# Editing a nanobody against a response regulator receiver domain

The target is a response regulator receiver domain-containing protein from Alphaproteobacteria.

Target sequence: MASSSPPHSVLVVDDEVLVRMDLADTMQEAGFHIYEAGSADEAIRIMEAHPGIGALFTDIAMPGSMDGLKLAHYVRDRWPPTRIVVASGHTECGADVLPRGALFIAKPFRQSDLTRAMQAIGADTGPGGRS

Starting nanobody, numbered sequentially along the chain: QLQLVESGGGLVQAGGSLRLSCTASGRIKVMGWFRQGPGKEREFVALILWRSGRTYYADSVKGRFTISRDNAKNTLYLQMNSLKSEDTAVYYCAATESLRYRNFDFKYWGKGTRVTVSS

Modelled complex:
Amino acid sequence: MASSSPPHSVLVVDDEVLVRMDLADTMQEAGFHIYEAGSADEAIRIMEAHPGIGALFTDIAMPGSMDGLKLAHYVRDRWPPTRIVVASGHTECGADVLPRGALFIAKPFRQSDLTRAMQAIGADTGPGGRS
Amino acid sequence: QLQLVESGGGLVQAGGSLRLSCTASGRIKVMGWFRQGPGKEREFVALILWRSGRTYYADSVKGRFTISRDNAKNTLYLQMNSLKSEDTAVYYCAATESLRYRNFDFKYWGKGTRVTVSS
Repeated sequence: MASSSPPHSVLVVDDEVLVRMDLADTMQEAGFHIYEAGSADEAIRIMEAHPGIGALFTDIAMPGSMDGLKLAHYVRDRWPPTRIVVASGHTECGADVLPRGALFIAKPFRQSDLTRAMQAIGADTGPGGRS
Repeated sequence: QLQLVESGGGLVQAGGSLRLSCTASGRIKVMGWFRQGPGKEREFVALILWRSGRTYYADSVKGRFTISRDNAKNTLYLQMNSLKSEDTAVYYCAATESLRYRNFDFKYWGKGTRVTVSS
């Protein structure tokens, strides 16, 4: 995907439906177009069906056959330009296990943390920034 | 401390309709309805995200029940149509001001309102 446009479409993945709906609502209010998935398999199908999705926001702590970390690595390999944000409630998820270029956000997070992560997704078609 | 007061229960014929109300005394992030039939465990019915109004329903009530809210009155509603005898239960209003990692971990509960559906 050679798009130069910011990633306005985000795929949100979380197996907890209510938590996922709340995240999606928050991101839609921030101006993003949101796709939702409850599993890694559904997420992959959605990514295949919608080449305009420029960002993945996934929770790690998903019980089942494929967790969000495995999904993040799959997306990095399959769709390399995709921006990836990984959310974890466990502190043992170090940056060294994340796919290259993925952003990490710790749970629980505040609205400001989510907004900052979403701003980073929407803005990072340019040079890598600090702060 | 959030307080929840349900009303609107009663006796209704199968195929009929009933509207439940629940007034909350404080700040809400999510409200919903649960029900408990005789000898059964409490089960989820429907919920609404307070700010956005987005809803989620149990499969058993989709198309028949409608959850809604009135922000000005801090009141939750459940419109129940096409009622069946299986809908007979005590209906509980539930609310939380925060979400954790579990969908149905509601912190506050009302005392319930009884709905009886006769054949």

All structures and binding outcomes here are computed, not measured.

## 1. What does R100Y do?

Binder R100 only grazes target V19.

Result: Predicted binding is about the same, and the starting design remains the baseline. Y100 finds no lasting contact.

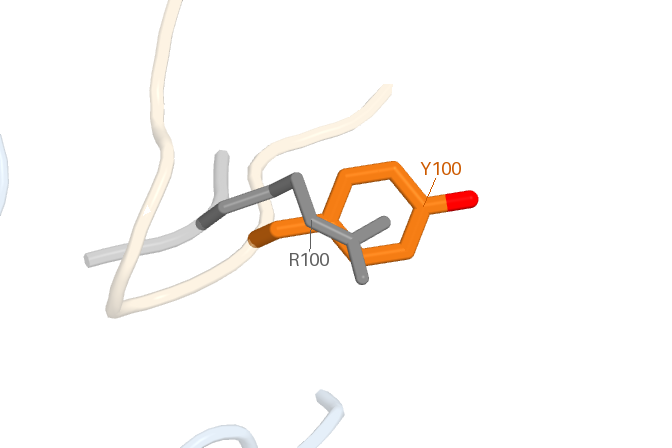
R100Y, overlaid on the new pose, with the old side chain gray and the new orange; target residues, blue in close-ups, are too distant to appear. Dashes in these pictures mark polar contacts in a single prediction; the description keeps to bonds found in a majority of the models.

## 2. How do K29H, L49N, E97R and K107D fare together?

Binder K29 forms a salt bridge with target D22, and L49 rests against target L18, M21 and D22. Binder E97 and K107 have no stable partners.

Result: Predicted binding is weaker, so the edits are dropped. The variant has no reliable pose, leaving lost charge pairing and hydrophobic contact as possible explanations.

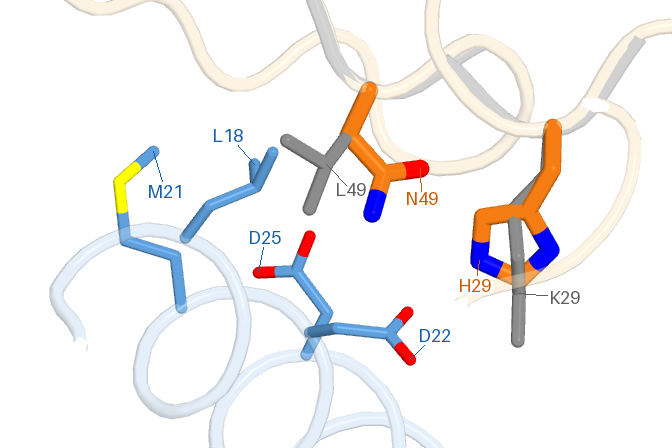
L49N and K29H, placed on the earlier pose, with target L18, M21, D22 and D25.

## 3. Does I28T matter?

Binder I28 makes no consistent contact with the target.

Result: Predicted affinity is essentially unchanged, and I28 stays. T28 is also unengaged, while binder N103 loses some contacts with target E16 and L18 at no apparent cost.

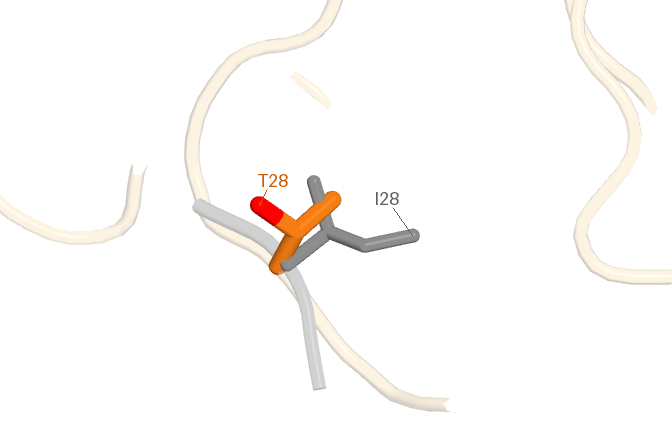
I28T, with no target residue near enough to draw.

## 4. What happens with K29R?

This edit keeps the positive charge that pairs with target D22.

Result: Predicted binding holds level, and the baseline stands. R29 trades the salt bridge for a hydrogen bond to target T26, perhaps an even exchange.

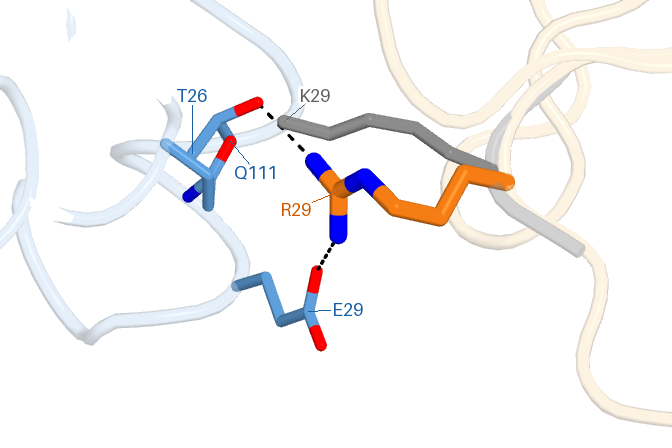
K29R, overlaid on the new pose, with target T26, E29 and Q111.

## 5. What does R54Y change?

Binder R54 lies against target M21 and forms salt bridges with target D25 and E36.

Result: Predicted affinity is lower, so R54 stays. No dependable pose emerges, but a neutral tyrosine cannot form those salt bridges, which may explain the loss.

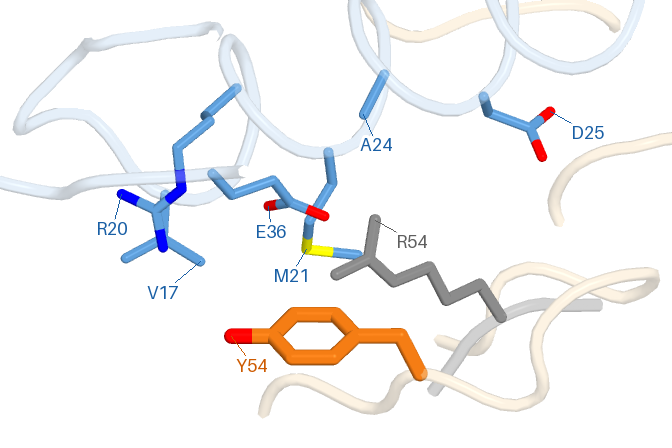
R54Y among target residues including M21, D25 and E36.

## 6. What comes of combining K29H, L49F, R100L and R102D?

Binder K29 pairs with target D22, and L49 touches target L18, M21 and D22. R100 and R102 merely brush target V19 and E16, respectively.

Result: Predicted binding is stronger, and this variant becomes the baseline. L100 nestles against target V19, D22, L23 and F109, while F49 covers target M21, D22 and D25. H29 hydrogen-bonds to target D22, and D102 has no regular partner. Leucine plausibly suits its mostly hydrophobic patch, though this comparison isolates no single edit.

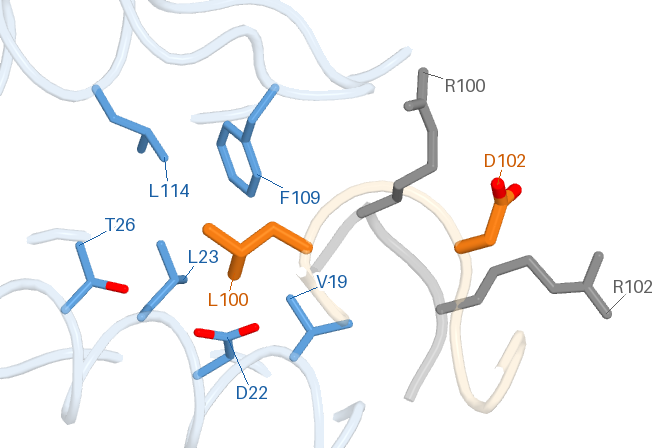
R100L and R102D, overlaid on the new pose, with target residues including V19, D22, L23 and F109.

## 7. How do R51S, S98R, L99Y and Y101H play out?

Binder R51 touches target E29, S98 skims target D22, and Y101 meets target F109. L99 contacts target L18 and D22, hydrogen-bonding to the latter through its backbone.

Result: The variant has lower predicted affinity and is set aside. S51 hydrogen-bonds to target E29, R98 is unengaged, Y99 moves to target T26, Q111 and L114, and H101 meets target P108. Binder L100 loses target V19 and L23, which may contribute.

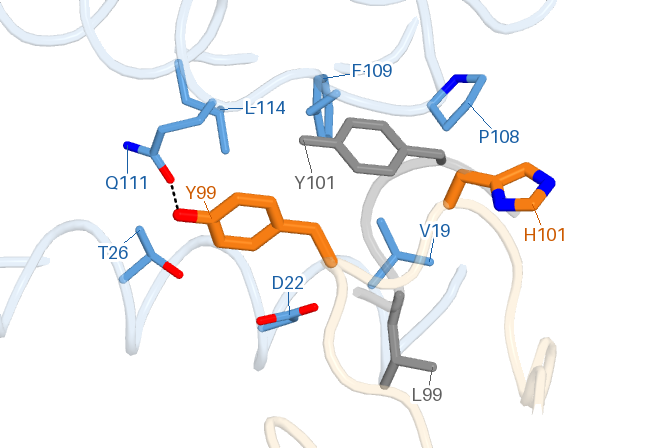
L99Y and Y101H, overlaid on the new pose, with target residues including T26, P108, Q111 and L114.

## 8. What is the effect of Y56S?

Binder Y56 lies across target V17, L18 and M21.

Result: Predicted binding weakens, so Y56 stays. S56 scarcely reaches target L18, and the pose shifts. Serine is probably too small and polar to cover this hydrophobic surface.

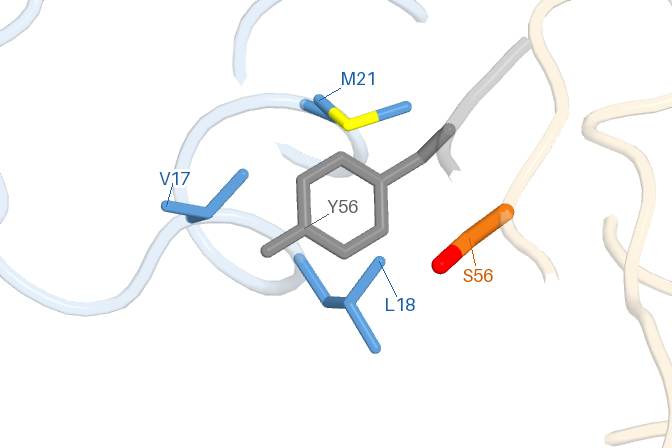
Y56S with target V17, L18 and M21.

## 9. Does S52R make a difference?

Binder S52 hydrogen-bonds to target D25.

Result: Predicted affinity is similar, and the edit is not kept. R52 leans on target Q28 and E29 without a salt bridge, while binder L100 loses target V19. Gains and losses may cancel.

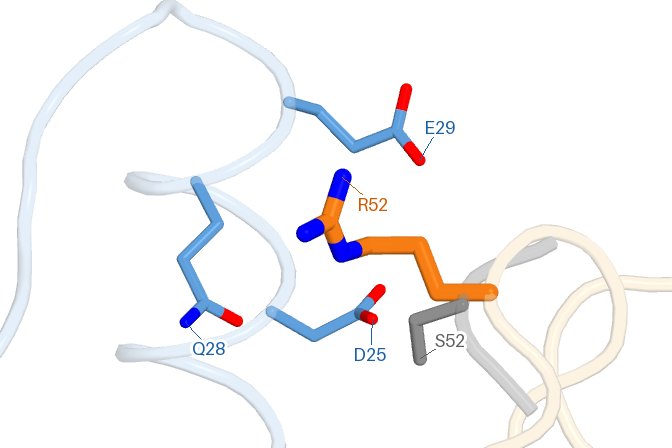
S52R with target D25, Q28 and E29.

## 10. How does R54Y fare on this baseline?

Here binder R54 touches target M21 and forms a salt bridge with target E36.

Result: Predicted binding is much weaker, and R54 remains. Y54 keeps the M21 contact but loses the bridge. The pose shifts, taking binder L99 away from target L18 and D22, so the charge pair may help position the nanobody.

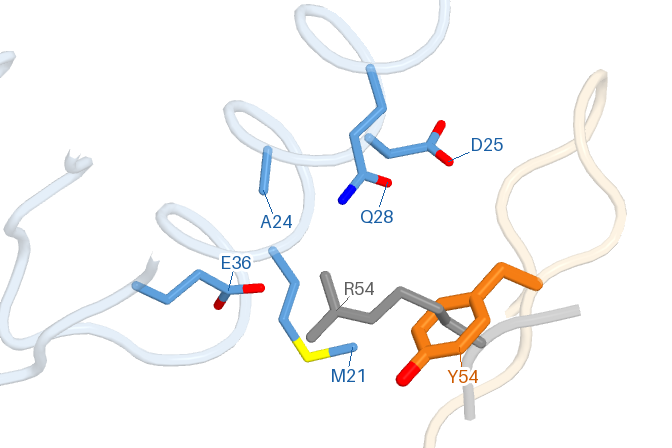
R54Y with target M21, A24, D25, Q28 and E36.

## 11. What follows from H29K?

Binder H29 hydrogen-bonds to target D22, and this edit restores the original lysine.

Result: Predicted affinity is higher, making this the baseline. K29 forms salt bridges with target D22 and D25 and hydrogen-bonds to target T26, although binder S52 loses its bond to D25. Lysine likely suits this acidic patch better than mostly neutral histidine, suggesting that variant 6 gained despite K29H.

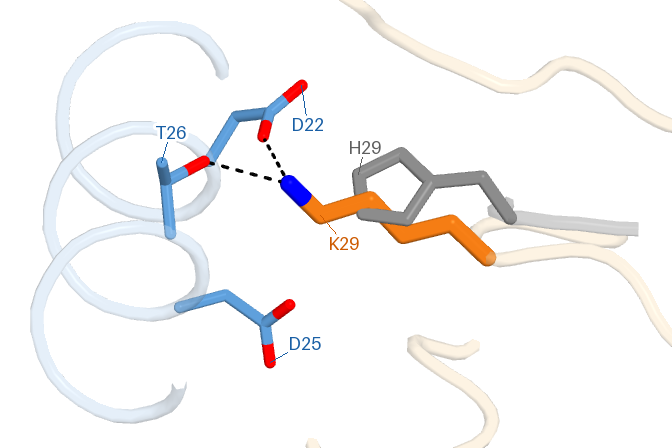
H29K with target D22, D25 and T26.

## 12. What does R54H do?

Binder R54 still rests on target M21 and pairs with target E36.

Result: Predicted affinity is far lower, and the edit is discarded. Like tyrosine, histidine retains M21 but loses the salt bridge. Reaching E36 seems to take a long, positively charged side chain.

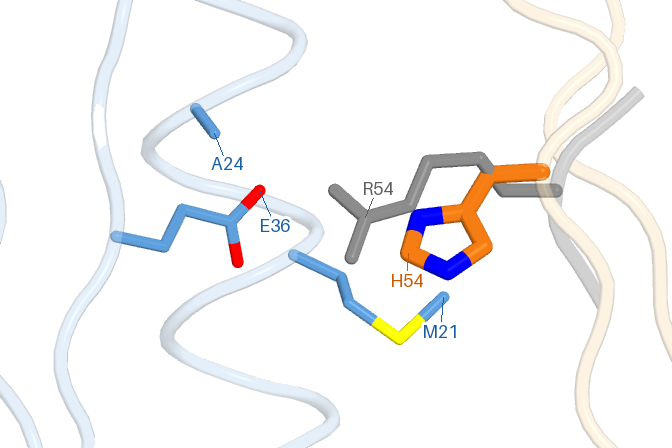
R54H with target M21, A24 and E36.

## 13. How does S52R fare alongside K29?

Binder S52 now makes only glancing contact with target D25.

Result: Predicted binding is stronger, and R52 joins the baseline. It lies against target Q28, hydrogen-bonds to that residue's backbone and forms a salt bridge with target E29. The contrast with variant 9 may arise because binder K29 has taken over target D25, leaving serine little to contribute.

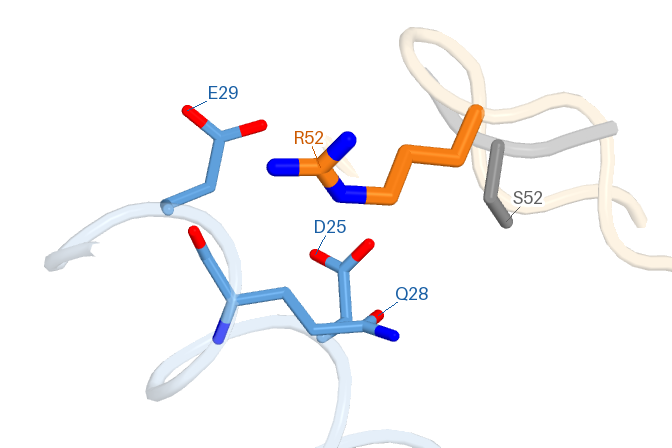
S52R beside target D25, Q28 and E29.

## 14. What happens with L100V?

Binder L100 sits against target D22, L23 and F109.

Result: Predicted affinity is lower, so L100 stays. V100 makes a backbone hydrogen bond to D22 but loses leucine's packing. Valine is hydrophobic too, but apparently too short.

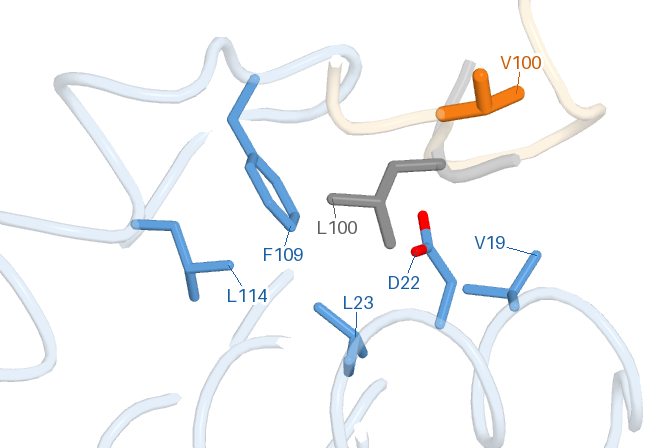
L100V with target V19, D22, L23, F109 and L114.

## 15. What about L100N?

A polar side chain of similar size replaces the leucine touching target D22, L23 and F109.

Result: Predicted binding is far weaker, and the baseline holds. N100 only brushes target P108 and F109, and binder R52 loses its salt bridge. An amide is probably a poor match for this oily patch.

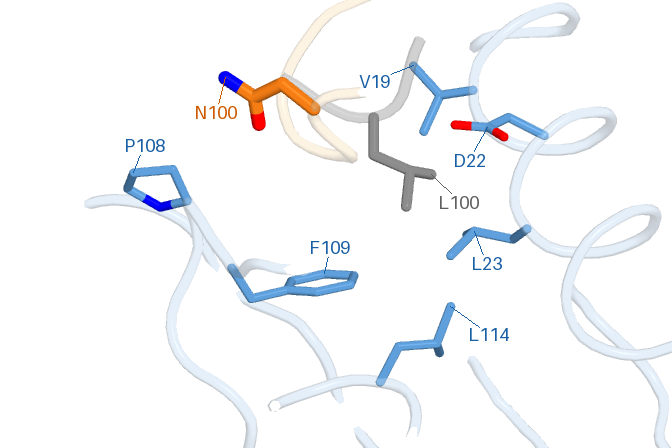
N100 replacing L100 near target residues including L23, P108 and F109.

## 16. What do K29H, F49N, R52S and L100S do together?

Binder K29 engages target D22, D25 and T26, and F49 covers target M21, D22 and D25. R52 holds target Q28 and E29, while L100 meets target D22, L23 and F109.

Result: Predicted affinity is much lower, and none of the edits is kept. The nanobody cannot be placed with confidence. Removing both positive charge and hydrophobic bulk is the likely cause, though each edit's share is unknown.

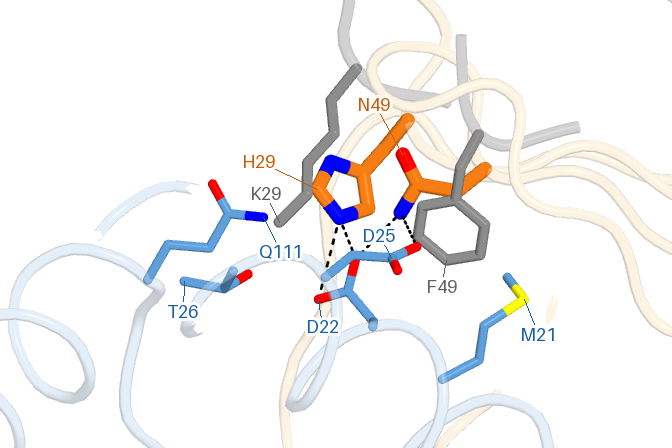
F49N and K29H with target M21, D22, D25, T26 and Q111.

## 17. Where do R51S, T55N, Y56K and L99F lead?

Binder R51 forms a salt bridge with target E29, T55 grazes target M21, and Y56 covers target V17, L18 and M21. L99 touches target D22 and bonds to it through its own backbone.

Result: Predicted binding is weaker, leaving the baseline in place. S51 hydrogen-bonds to E29, N55 remains peripheral, K56 loses M21, and F99 adds target L18. The lost salt bridge and aromatic cover may outweigh the new contacts.

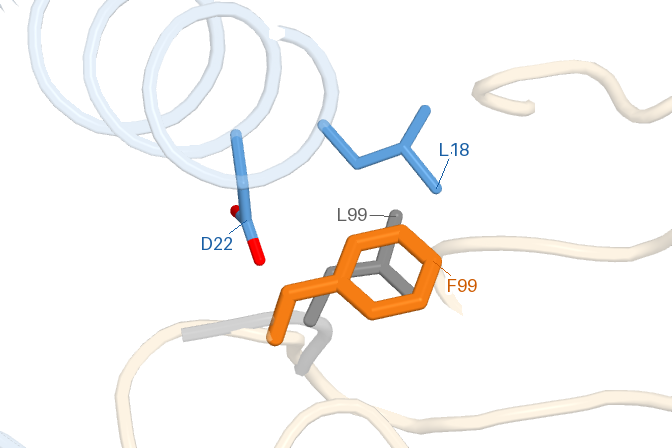
L99F with target L18 and D22.

## 18. Does N103S matter?

Binder N103 rests against target L18.

Result: Predicted affinity is about the same, and N103 stays. S103 hardly reaches target V19, suggesting that asparagine's contact adds little here.

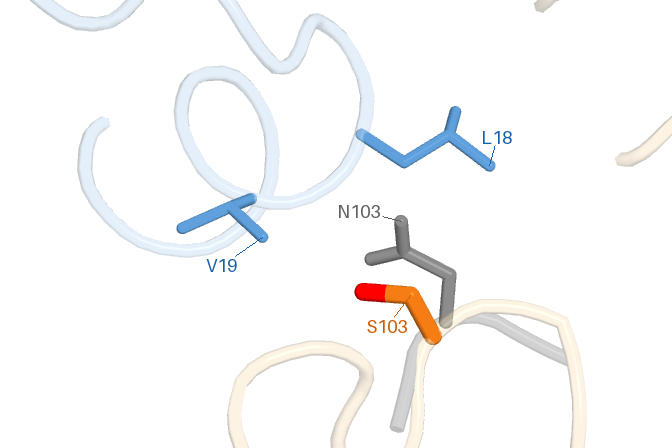
N103S with target L18 and V19.

## What does this target want from a binder?

The best design is variant 13, carrying L49F, S52R, R100L and R102D. Its interface is confidently modelled, and its predicted binding is far stronger than the starting design's.

Final sequence: QLQLVESGGGLVQAGGSLRLSCTASGRIKVMGWFRQGPGKEREFVALIFWRRGRTYYADSVKGRFTISRDNAKNTLYLQMNSLKSEDTAVYYCAATESLLYDNFDFKYWGKGTRVTVSS

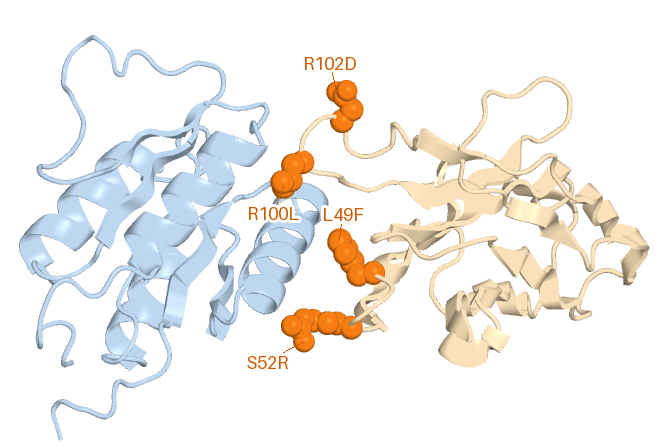
The final complex, with the target pale blue, the binder pale orange and the changed side chains as orange spheres.

The predictions favor long, positively charged side chains facing the target's acidic residues: binder K29 at target D22 and D25, R51 and R52 at target E29, and especially R54 at target E36.

They also favor substantial hydrophobic cover: binder L100 against target L23 and F109, and Y56 over target V17, L18 and M21. Binder F49, L99 and Y101 add packing, though none is tested alone. Binder positions 28 and 103 tolerate the edits tried.

The predictions argue against neutral rings at binder position 54, a small polar residue at 56, and a shorter or polar one at 100. They also favor retesting a neutral edit once its surroundings change, as S52R shows.